Target, guanylate kinase from Cereibacter sphaeroides: MARRGLLLILSSPSGAGKSTLSKRLTAWDPSIRFSVSATTRAPRPGEVDGRDYYFRTRDEFIAAVEAGEMLEHAEVFGNFYGSPKAPVEKALEQGHDTLFDIDWQGGQQIRNSSLGRDVVSIFVLPPSIGELDRRLRSRAQDSEEVIATRMARSKDEISHWAEYDYVLVNRDLDLAEEQLKMILSAERLRRDRQPDLMDFVRGLNGEFETR

Starting binder, a 74-residue minibinder: RISADEVVDKLMRFYHYDDNEDSDPDELLRAAREIFSALGEFLAQYGIELSKAELAEILASNRLFSAVIERLRQ

This is the structural model for those sequences.
Amino acid sequence: MARRGLLLILSSPSGAGKSTLSKRLTAWDPSIRFSVSATTRAPRPGEVDGRDYYFRTRDEFIAAVEAGEMLEHAEVFGNFYGSPKAPVEKALEQGHDTLFDIDWQGGQQIRNSSLGRDVVSIFVLPPSIGELDRRLRSRAQDSEEVIATRMARSKDEISHWAEYDYVLVNRDLDLAEEQLKMILSAERLRRDRQPDLMDFVRGLNGEFETR
Amino acid sequence: RISADEVVDKLMRFYHYDDNEDSDPDELLRAAREIFSALGEFLAQYGIELSKAELAEILASNRLFSAVIERLRQ
């Protein structure tokens, strides 16, 4: 067995490049698993249970939470959403990293969970608020209220930037991608993610004794 | 009159576009204007009038939005 996996939390305000960077990262290393959330909302046309979500009844979800089977959960618009623990634990043991696309609230719960030691959290900042603002102003009639809503949403998420292990400013998408790869590659090498090192070093010590 | 369910539907449409960096900017802005208006009308039904900035803060936080909607749905 080569290494234990890790839990990668990648967060950003909208428009900072998170969805594109996630796609590039998983294209670079197809062994990275997305965390499949559980939800109590009904499936939409084309959604597949176990792939898009684990679709559960409200009672099933509550039972899972009470049994400690969710790494994080929240109620959103009358439906529960959460990250099941067991599939993530299995991936960790198999040496696979799991990618979480969650906000700061979900990140706090996972960091405080029994798997918190396996977490690597990364926050991606936009290059400027002006770039976000420019994307919203596609028409002269667009209201300042719409822009303010998006700014307030970004402000809330950005206000928690210091809770993350790593913070990137996405000035150049190619550079940000390389920085993500560097972080992940370095974190995979941490001693405590390499359970075979103890036996390997024992082997080296044994070689000394037979020389 | 606008129901809580209608407001939730409009917010989910807005988040659909806002969370995807490849979204059509015109659709994103239209969805944002619709939820802003819908939330304002919904709150007005309960005698609550908030500033544009206060509405924006509610719309920016899933937790706060959900708390407001669930409290008033009862």
């Amino acid at each position: 067995m080569a290494r234990r996996g890790l839990l990668l939390i990648l967060s950003s305000p909208s428009g900072a490049g998170k969805s594109t960077l996630s796609k590039r990262l998983t294209a670079w290393d197809p062994s990275i698993r997305f965390s499949v959330s559980a939800t109590t909302r009904a499936p939409r046309p084309g959604e597949v249970d176990g792939r898009d979500y684990y679709f559960r009844t409200r009672d099933e979800f509550i039972a899972a939470v009470e049994a400690g089977e969710m790494l994080e959960h929240a109620e959103v618009f009358g439906n529960f959403y959460g990250s099941p623990k067991a599939p993530v634990e299995k991936a960790l043991e198999q040496g696979h990293d799991t990618l979480f696309d969650i906000d700061w609230q979900g990140g706090q719960q996972i960091r405080n969970s029994s798997l918190g030691r396996d977490v690597v959290s990364i926050f991606v900042l936009p290059p400027s608020i002006g770039e976000l603002d420019r994307r919203l102003r596609s028409r002269a009639q667009d209201s300042e209220e719409v822009i303010a809503t998006r700014m307030a949403r970004s402000k809330d998420e950005i206000s928690h930037w210091a809770e993350y292990d790593y913070v990137l400013v996405n000035r150049d998408l190619d550079l940000a991608e390389e920085q993500l790869k560097m972080i992940l590659s370095a974190e995979r090498l941490r001693r405590d993610r390499q359970p075979d090192l103890m036996d390997f070093v024992r082997g080296l010590n044994g070689e000394f004794e037979t020389r | 009159r606008i129901s809580a369910d209608e407001v939730v539907d409009k917010l989910m449409r807005f988040y659909h576009y806002d969370d995807n960096e490849d979204s059509d900017p015109d659709e994103l802005l239209r969805a944002a204007r619709e939820i802003f208006s819908a939330l304002g009308e919904f709150l007005a039904q309960y005698g609550i009038e908030l500033s544009k900035a206060e509405l924006a803060e509610i719309l920016a936080s899933n937790r706060l939005f959900s708390a407001v909607i669930e409290r008033l749905r009862q």

At the site, the binder's first and fourth helices gathered around target Phe77, while its second helix lay against target Glu145 and Val146. Binder Asp18 and Asp19 faced a basic patch formed by target Arg150 and Arg153. All structures and binding changes here were computed, and none was measured in the lab.

## Leu29Asn

With Leu29Asn installed, the design was predicted to be a superior binder, and it became the incumbent. Leu29, in helix 2, had only grazed target Asp142, whereas asparagine brushed the target loop from Ala140 to Asp142. A small amide may suit this polar loop, although a new salt bridge between binder Asp9 and target Arg44 could also have contributed.

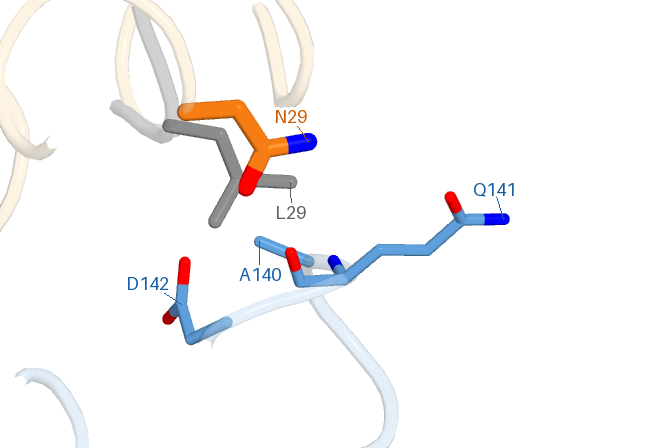
Leu29Asn near target Ala140, Gln141 and Asp142 (blue), with the old side chain in gray, the new in orange, and the old binder laid onto the new pose. In every panel, a dashed line is a polar contact in that particular model; only those that persist from model to model count as bonds in the text.

## Asp18Phe

The computed binding verdict on Asp18Phe was an improvement, and the swap was kept. Asp18, in helix 1, had formed salt bridges with target Arg150 and Arg153. The pose shifted, and phenylalanine settled against those arginines and target Val146 and Thr149, while binder Leu28 also met Val146. Arginine offers a nonpolar stem and a flat charged tip, both good partners for a ring, so broader packing probably outweighed the lost charge pairs.

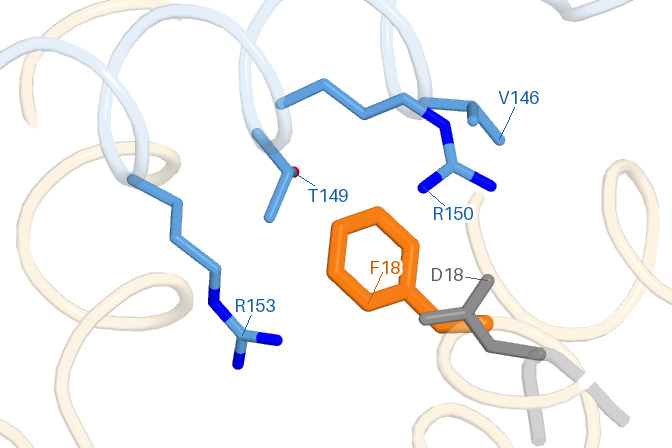
Asp18Phe beside target Val146, Thr149, Arg150 and Arg153, with the old binder laid onto the new pose.

## Phe18Tyr/Asn62Asp

Phe18Tyr/Asn62Asp left predicted affinity as it was, and the incumbent stayed. Tyrosine held on to target Thr149 and Arg150 but lost Val146 and Arg153, while Asp62, in helix 4, rested against target Phe77. The swaps may each have been neutral or may have offset one another.

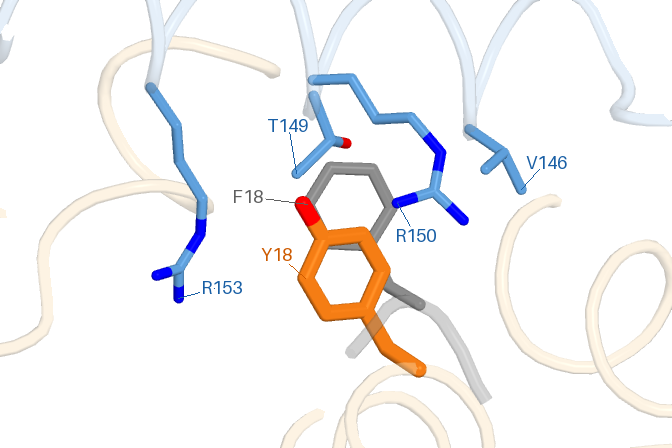
Phe18Tyr with target Val146, Thr149, Arg150 and Arg153.

## Arg63Gln

The model said Arg63Gln left the interface about as strong, so it was not adopted. Arg63, in helix 4, had skimmed target Trp104 and Gln105. Glutamine packed against Gln105 and hydrogen-bonded to it, a reminder that an added bond need not bring a gain.

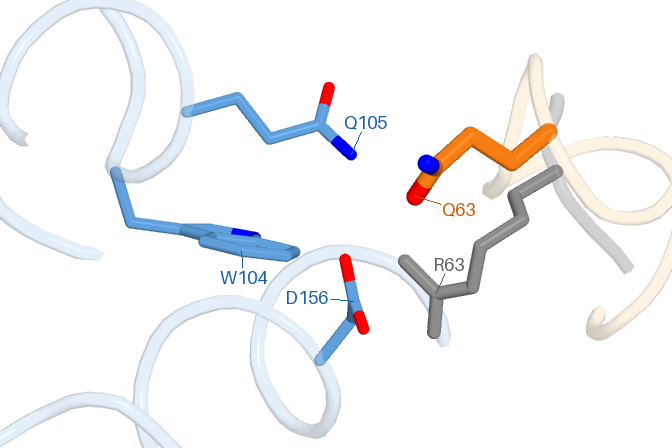
Arg63Gln with target Trp104, Gln105 and Asp156.

## Leu11Ala

Our model suggested that Leu11Ala enhanced recognition of the target, and this mutant became the incumbent. Leu11, in helix 1, had leaned on target Phe77, whereas alanine made no steady contact. The contacts did not explain the gain, though a smaller side chain may have eased crowding around the ring.

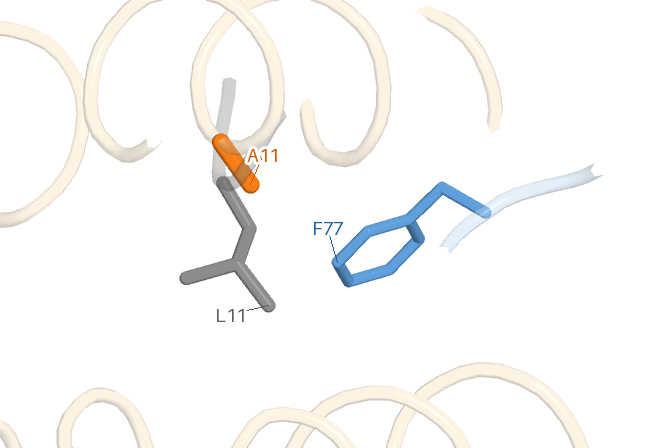
Leu11Ala beside target Phe77.

## Phe18Gln

Under Phe18Gln, predicted affinity moved downward, and phenylalanine was retained. Glutamine hydrogen-bonded to target Arg153 but gave up the packing across Val146, Thr149, Arg150 and Arg153. A flexible polar side chain apparently could not replace the ring's broad surface.

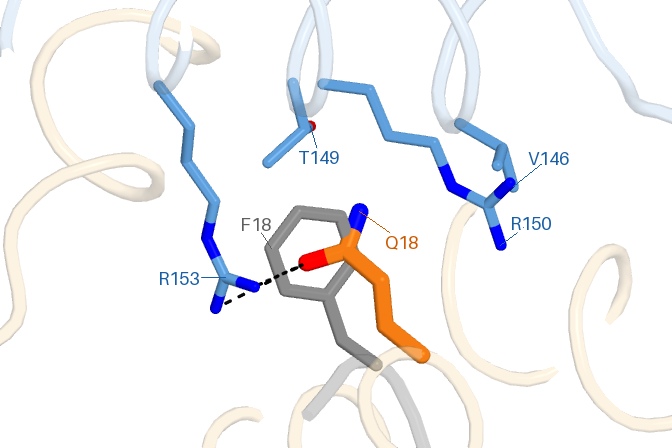
Phe18Gln with target Val146, Thr149, Arg150 and Arg153.

## Arg33Lys

With Arg33Lys installed, the mutant was modelled as an equivalent binder and was set aside. Both side chains, on helix 2, made only glancing contact with target Glu145. Keeping the same charge at a marginal position presumably changed little.

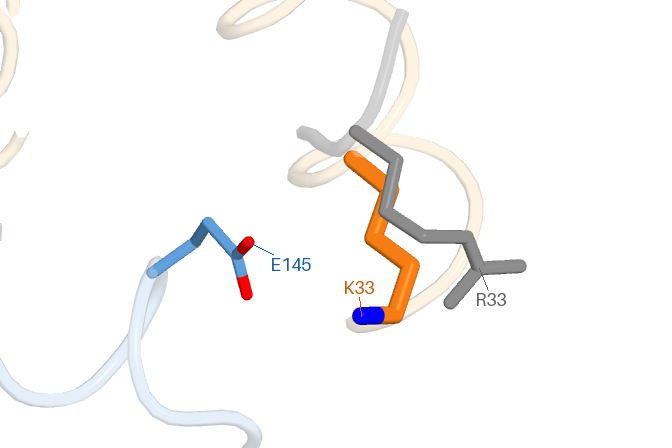
Arg33Lys near target Glu145.

## Ala60Leu

The verdict on Ala60Leu was that predicted binding worsened, so alanine stayed. Ala60, in helix 3, had nestled against target Ala152 and Arg153, with a backbone hydrogen bond to the latter. Leucine also reached target Thr149, but that bond disappeared, as did one the incumbent now made from Arg63 to target Gln105. The extra bulk may have pushed the surfaces apart, despite a new salt bridge from binder Glu57 to target Lys155.

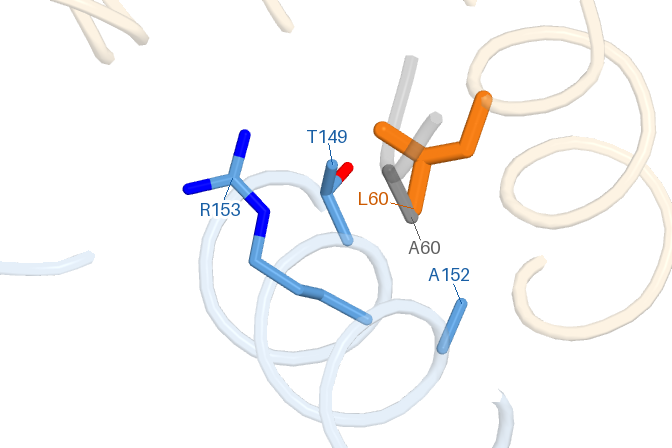
Ala60Leu with target Thr149, Ala152 and Arg153.

## Arg63Leu

Arg63Leu left computed affinity unchanged and was not carried forward. Leucine preserved arginine's packing against target Gln105 but could not hydrogen-bond to it, which suggested that this bond alone was worth little.

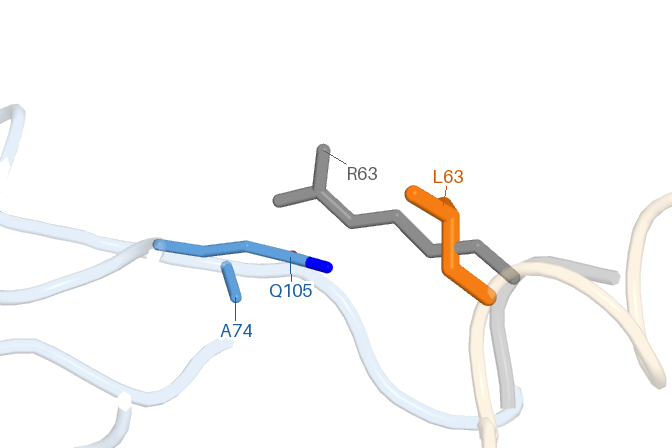
Arg63Leu with target Ala74 and Gln105.

## His16Tyr/Asn29Lys

According to the model, His16Tyr/Asn29Lys left the strength of the interface intact, and the incumbent held. In helix 1, tyrosine kept His16's packing against target Arg44 without its hydrogen bond. Asn29 had by now formed hydrogen bonds to the backbone of target Gln141 and Ser143, whereas lysine merely lay against Ser143. The contacts did not reveal why these losses were tolerated.

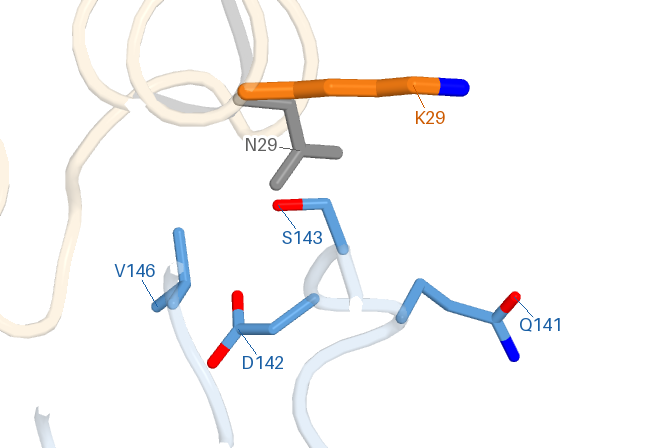
Asn29Lys with target Gln141, Asp142, Ser143 and Val146.

## Arg63Pro

Our model suggested that Arg63Pro did not affect recognition, and arginine remained. Proline lost the hydrogen bond to target Gln105 and scarcely reached that residue. It often disrupts helices, but may have been tolerated here because it lay near the start of helix 4.

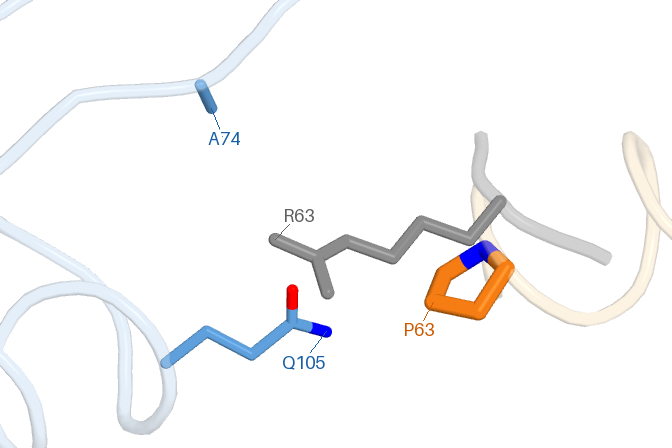
Arg63Pro with target Ala74 and Gln105.

## Phe18Thr/Arg63Ser

Under Phe18Thr/Arg63Ser, predicted affinity fell sharply, and the mutant was dropped. Threonine only brushed target Arg150, and serine had no lasting target contact. Neither swap was tested alone, but the tolerance of position 63 and the decline with Phe18Gln pointed to the missing ring as the likelier cause.

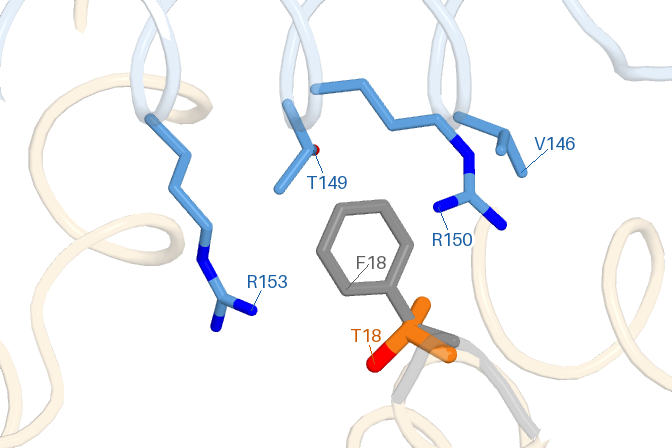
Phe18Thr with target Val146, Thr149, Arg150 and Arg153.

## His16Arg

With His16Arg installed, the mutant was expected to bind about as well as the incumbent, which stayed. Histidine's packing and hydrogen bond with target Arg44 gave way to a close approach of like charges. Flexible side chains and surrounding water may have softened the repulsion.

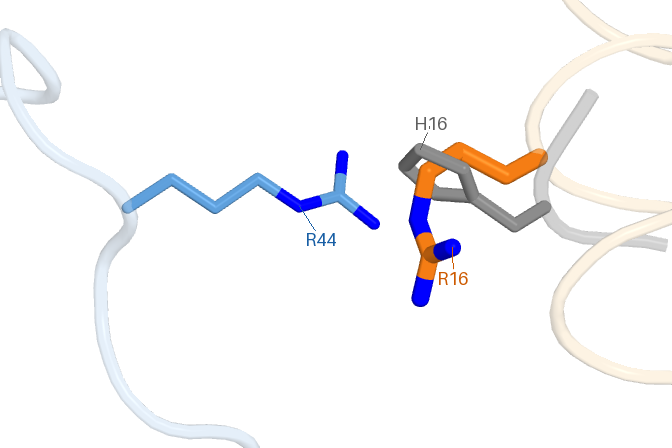
His16Arg beside target Arg44.

## His16Phe

The computed verdict on His16Phe was steady binding, and histidine was kept. Phenylalanine still rested on target Arg44 without a hydrogen bond, further evidence that the bond was dispensable.

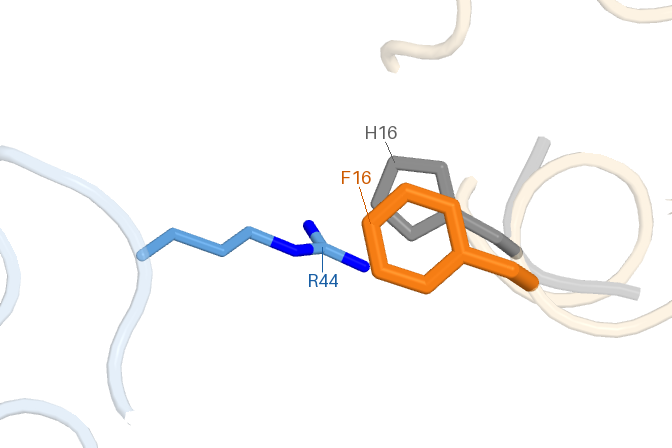
His16Phe beside target Arg44.

## Glu57Ile

Glu57Ile left predicted affinity where it stood and was passed over. Glu57, in helix 3, had lightly touched target Ala152 and Lys155, and isoleucine grazed only Ala152. The position seemed too peripheral for its charge to matter.

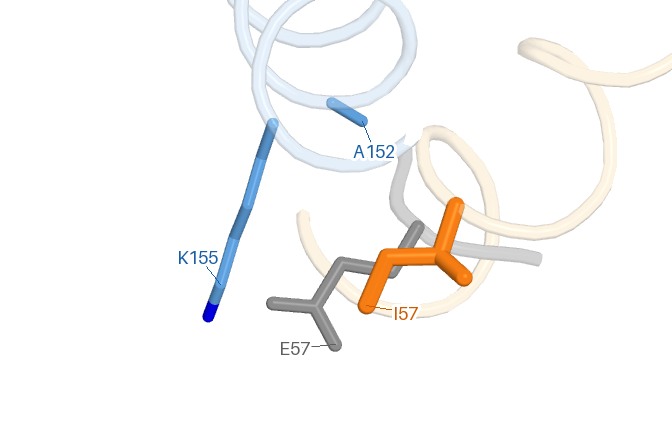
Glu57Ile near target Ala152 and Lys155.

## Arg63Glu

The model said Arg63Glu neither strengthened nor weakened the interface, so the incumbent stood. Glutamate kept a hydrogen bond to target Gln105 but lost the packing. A neutral amide can both donate and accept hydrogen bonds, which may explain why it partnered either charge.

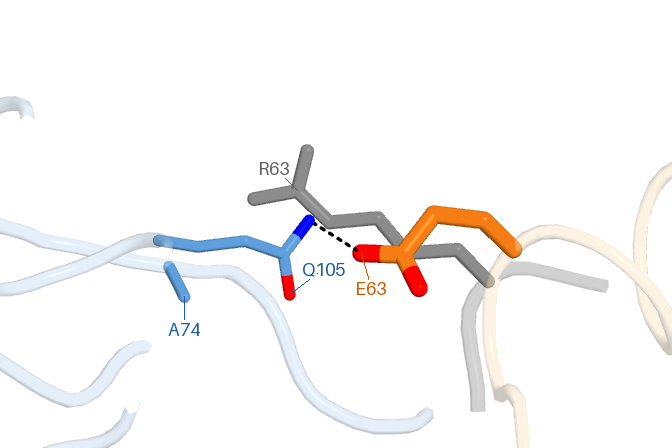
Arg63Glu with target Ala74 and Gln105.

## Asn62Pro/Phe65Ala

Our model suggested that Asn62Pro/Phe65Ala greatly enhanced recognition, and both swaps entered the incumbent. In helix 4, Phe65 had packed against target Phe77, which alanine only skimmed. Pro62 kept asparagine's light contact with target Val76 and Arg153 and also brushed Phe77.

Elsewhere, binder Ala11 now packed against target Phe77, binder Ser66 met target Val76, and binder Arg63 formed a salt bridge with target Asp103. Removing a bulky ring may have let the binder sit closer, and proline may have steadied the start of the helix. Because the swaps came together, neither could be credited alone.

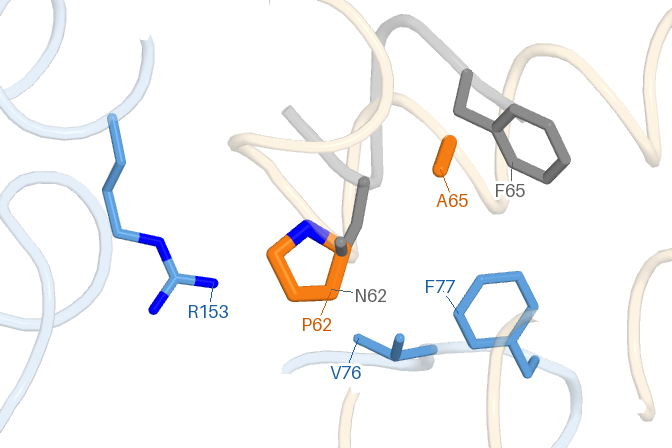
Asn62Pro/Phe65Ala with target Val76, Phe77 and Arg153.

## His16Arg/Asn29Ser

Under His16Arg/Asn29Ser, predicted affinity did not move appreciably, and neither swap was kept. Arg16 packed against target Arg44 despite their like charges, though without histidine's hydrogen bond. Serine lost the packing against target Asp142 but preserved the bonds to the backbone of Gln141 and Ser143, apparently filling much of asparagine's role.

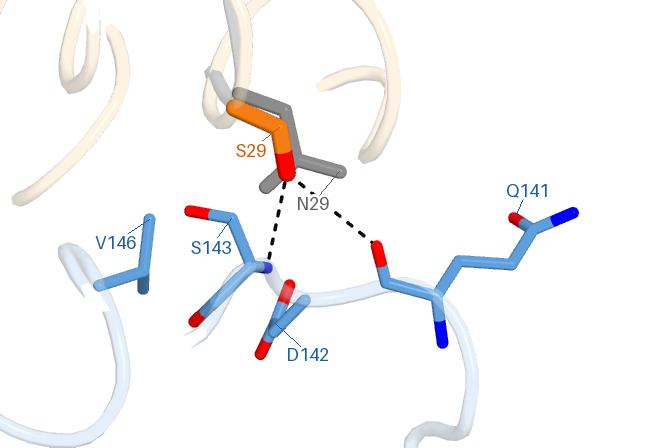
Asn29Ser with target Gln141, Asp142, Ser143 and Val146.

## What this target wanted

The best design carried Leu11Ala/Asp18Phe/Leu29Asn/Asn62Pro/Phe65Ala. It was predicted to bind far better than the start, and its interface was modelled with confidence.

Its sequence: RISADEVVDKAMRFYHYFDNEDSDPDELNRAAREIFSALGEFLAQYGIELSKAELAEILASPRLASAVIERLRQ

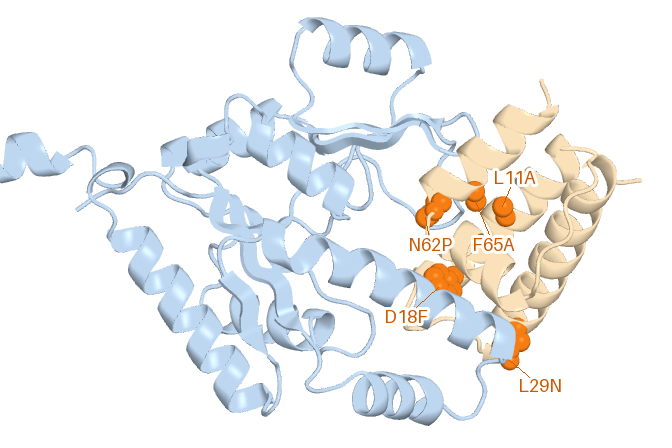
The whole final complex, with the target in pale blue, the binder in pale orange, and side chains that differ from the start as orange spheres.

The predictions favored an aromatic ring at binder position 18, spread over target Val146, Thr149, Arg150 and Arg153. Phenylalanine outranked aspartate even on this basic patch, and tyrosine was tolerated in a double mutant. Around target Phe77, they favored alanine at binder position 11 and the pairing of Pro62 with Ala65, while binder Val8, Met12, Tyr15 and Ser66 surrounded the ring. Binder position 60 did better small, close against target Ala152 and Arg153.

At binder position 29, facing the target loop from Gln141 to Ser143, polar asparagine was preferred to leucine, and serine and lysine were tolerated in double mutants. Binder positions 16, 33, 57 and 63 were indifferent to the single swaps tried, even when hydrogen bonds came or went. The predictions argued against trading the ring at 18 for a smaller polar side chain, adding bulk at 60, and crowding target Phe77.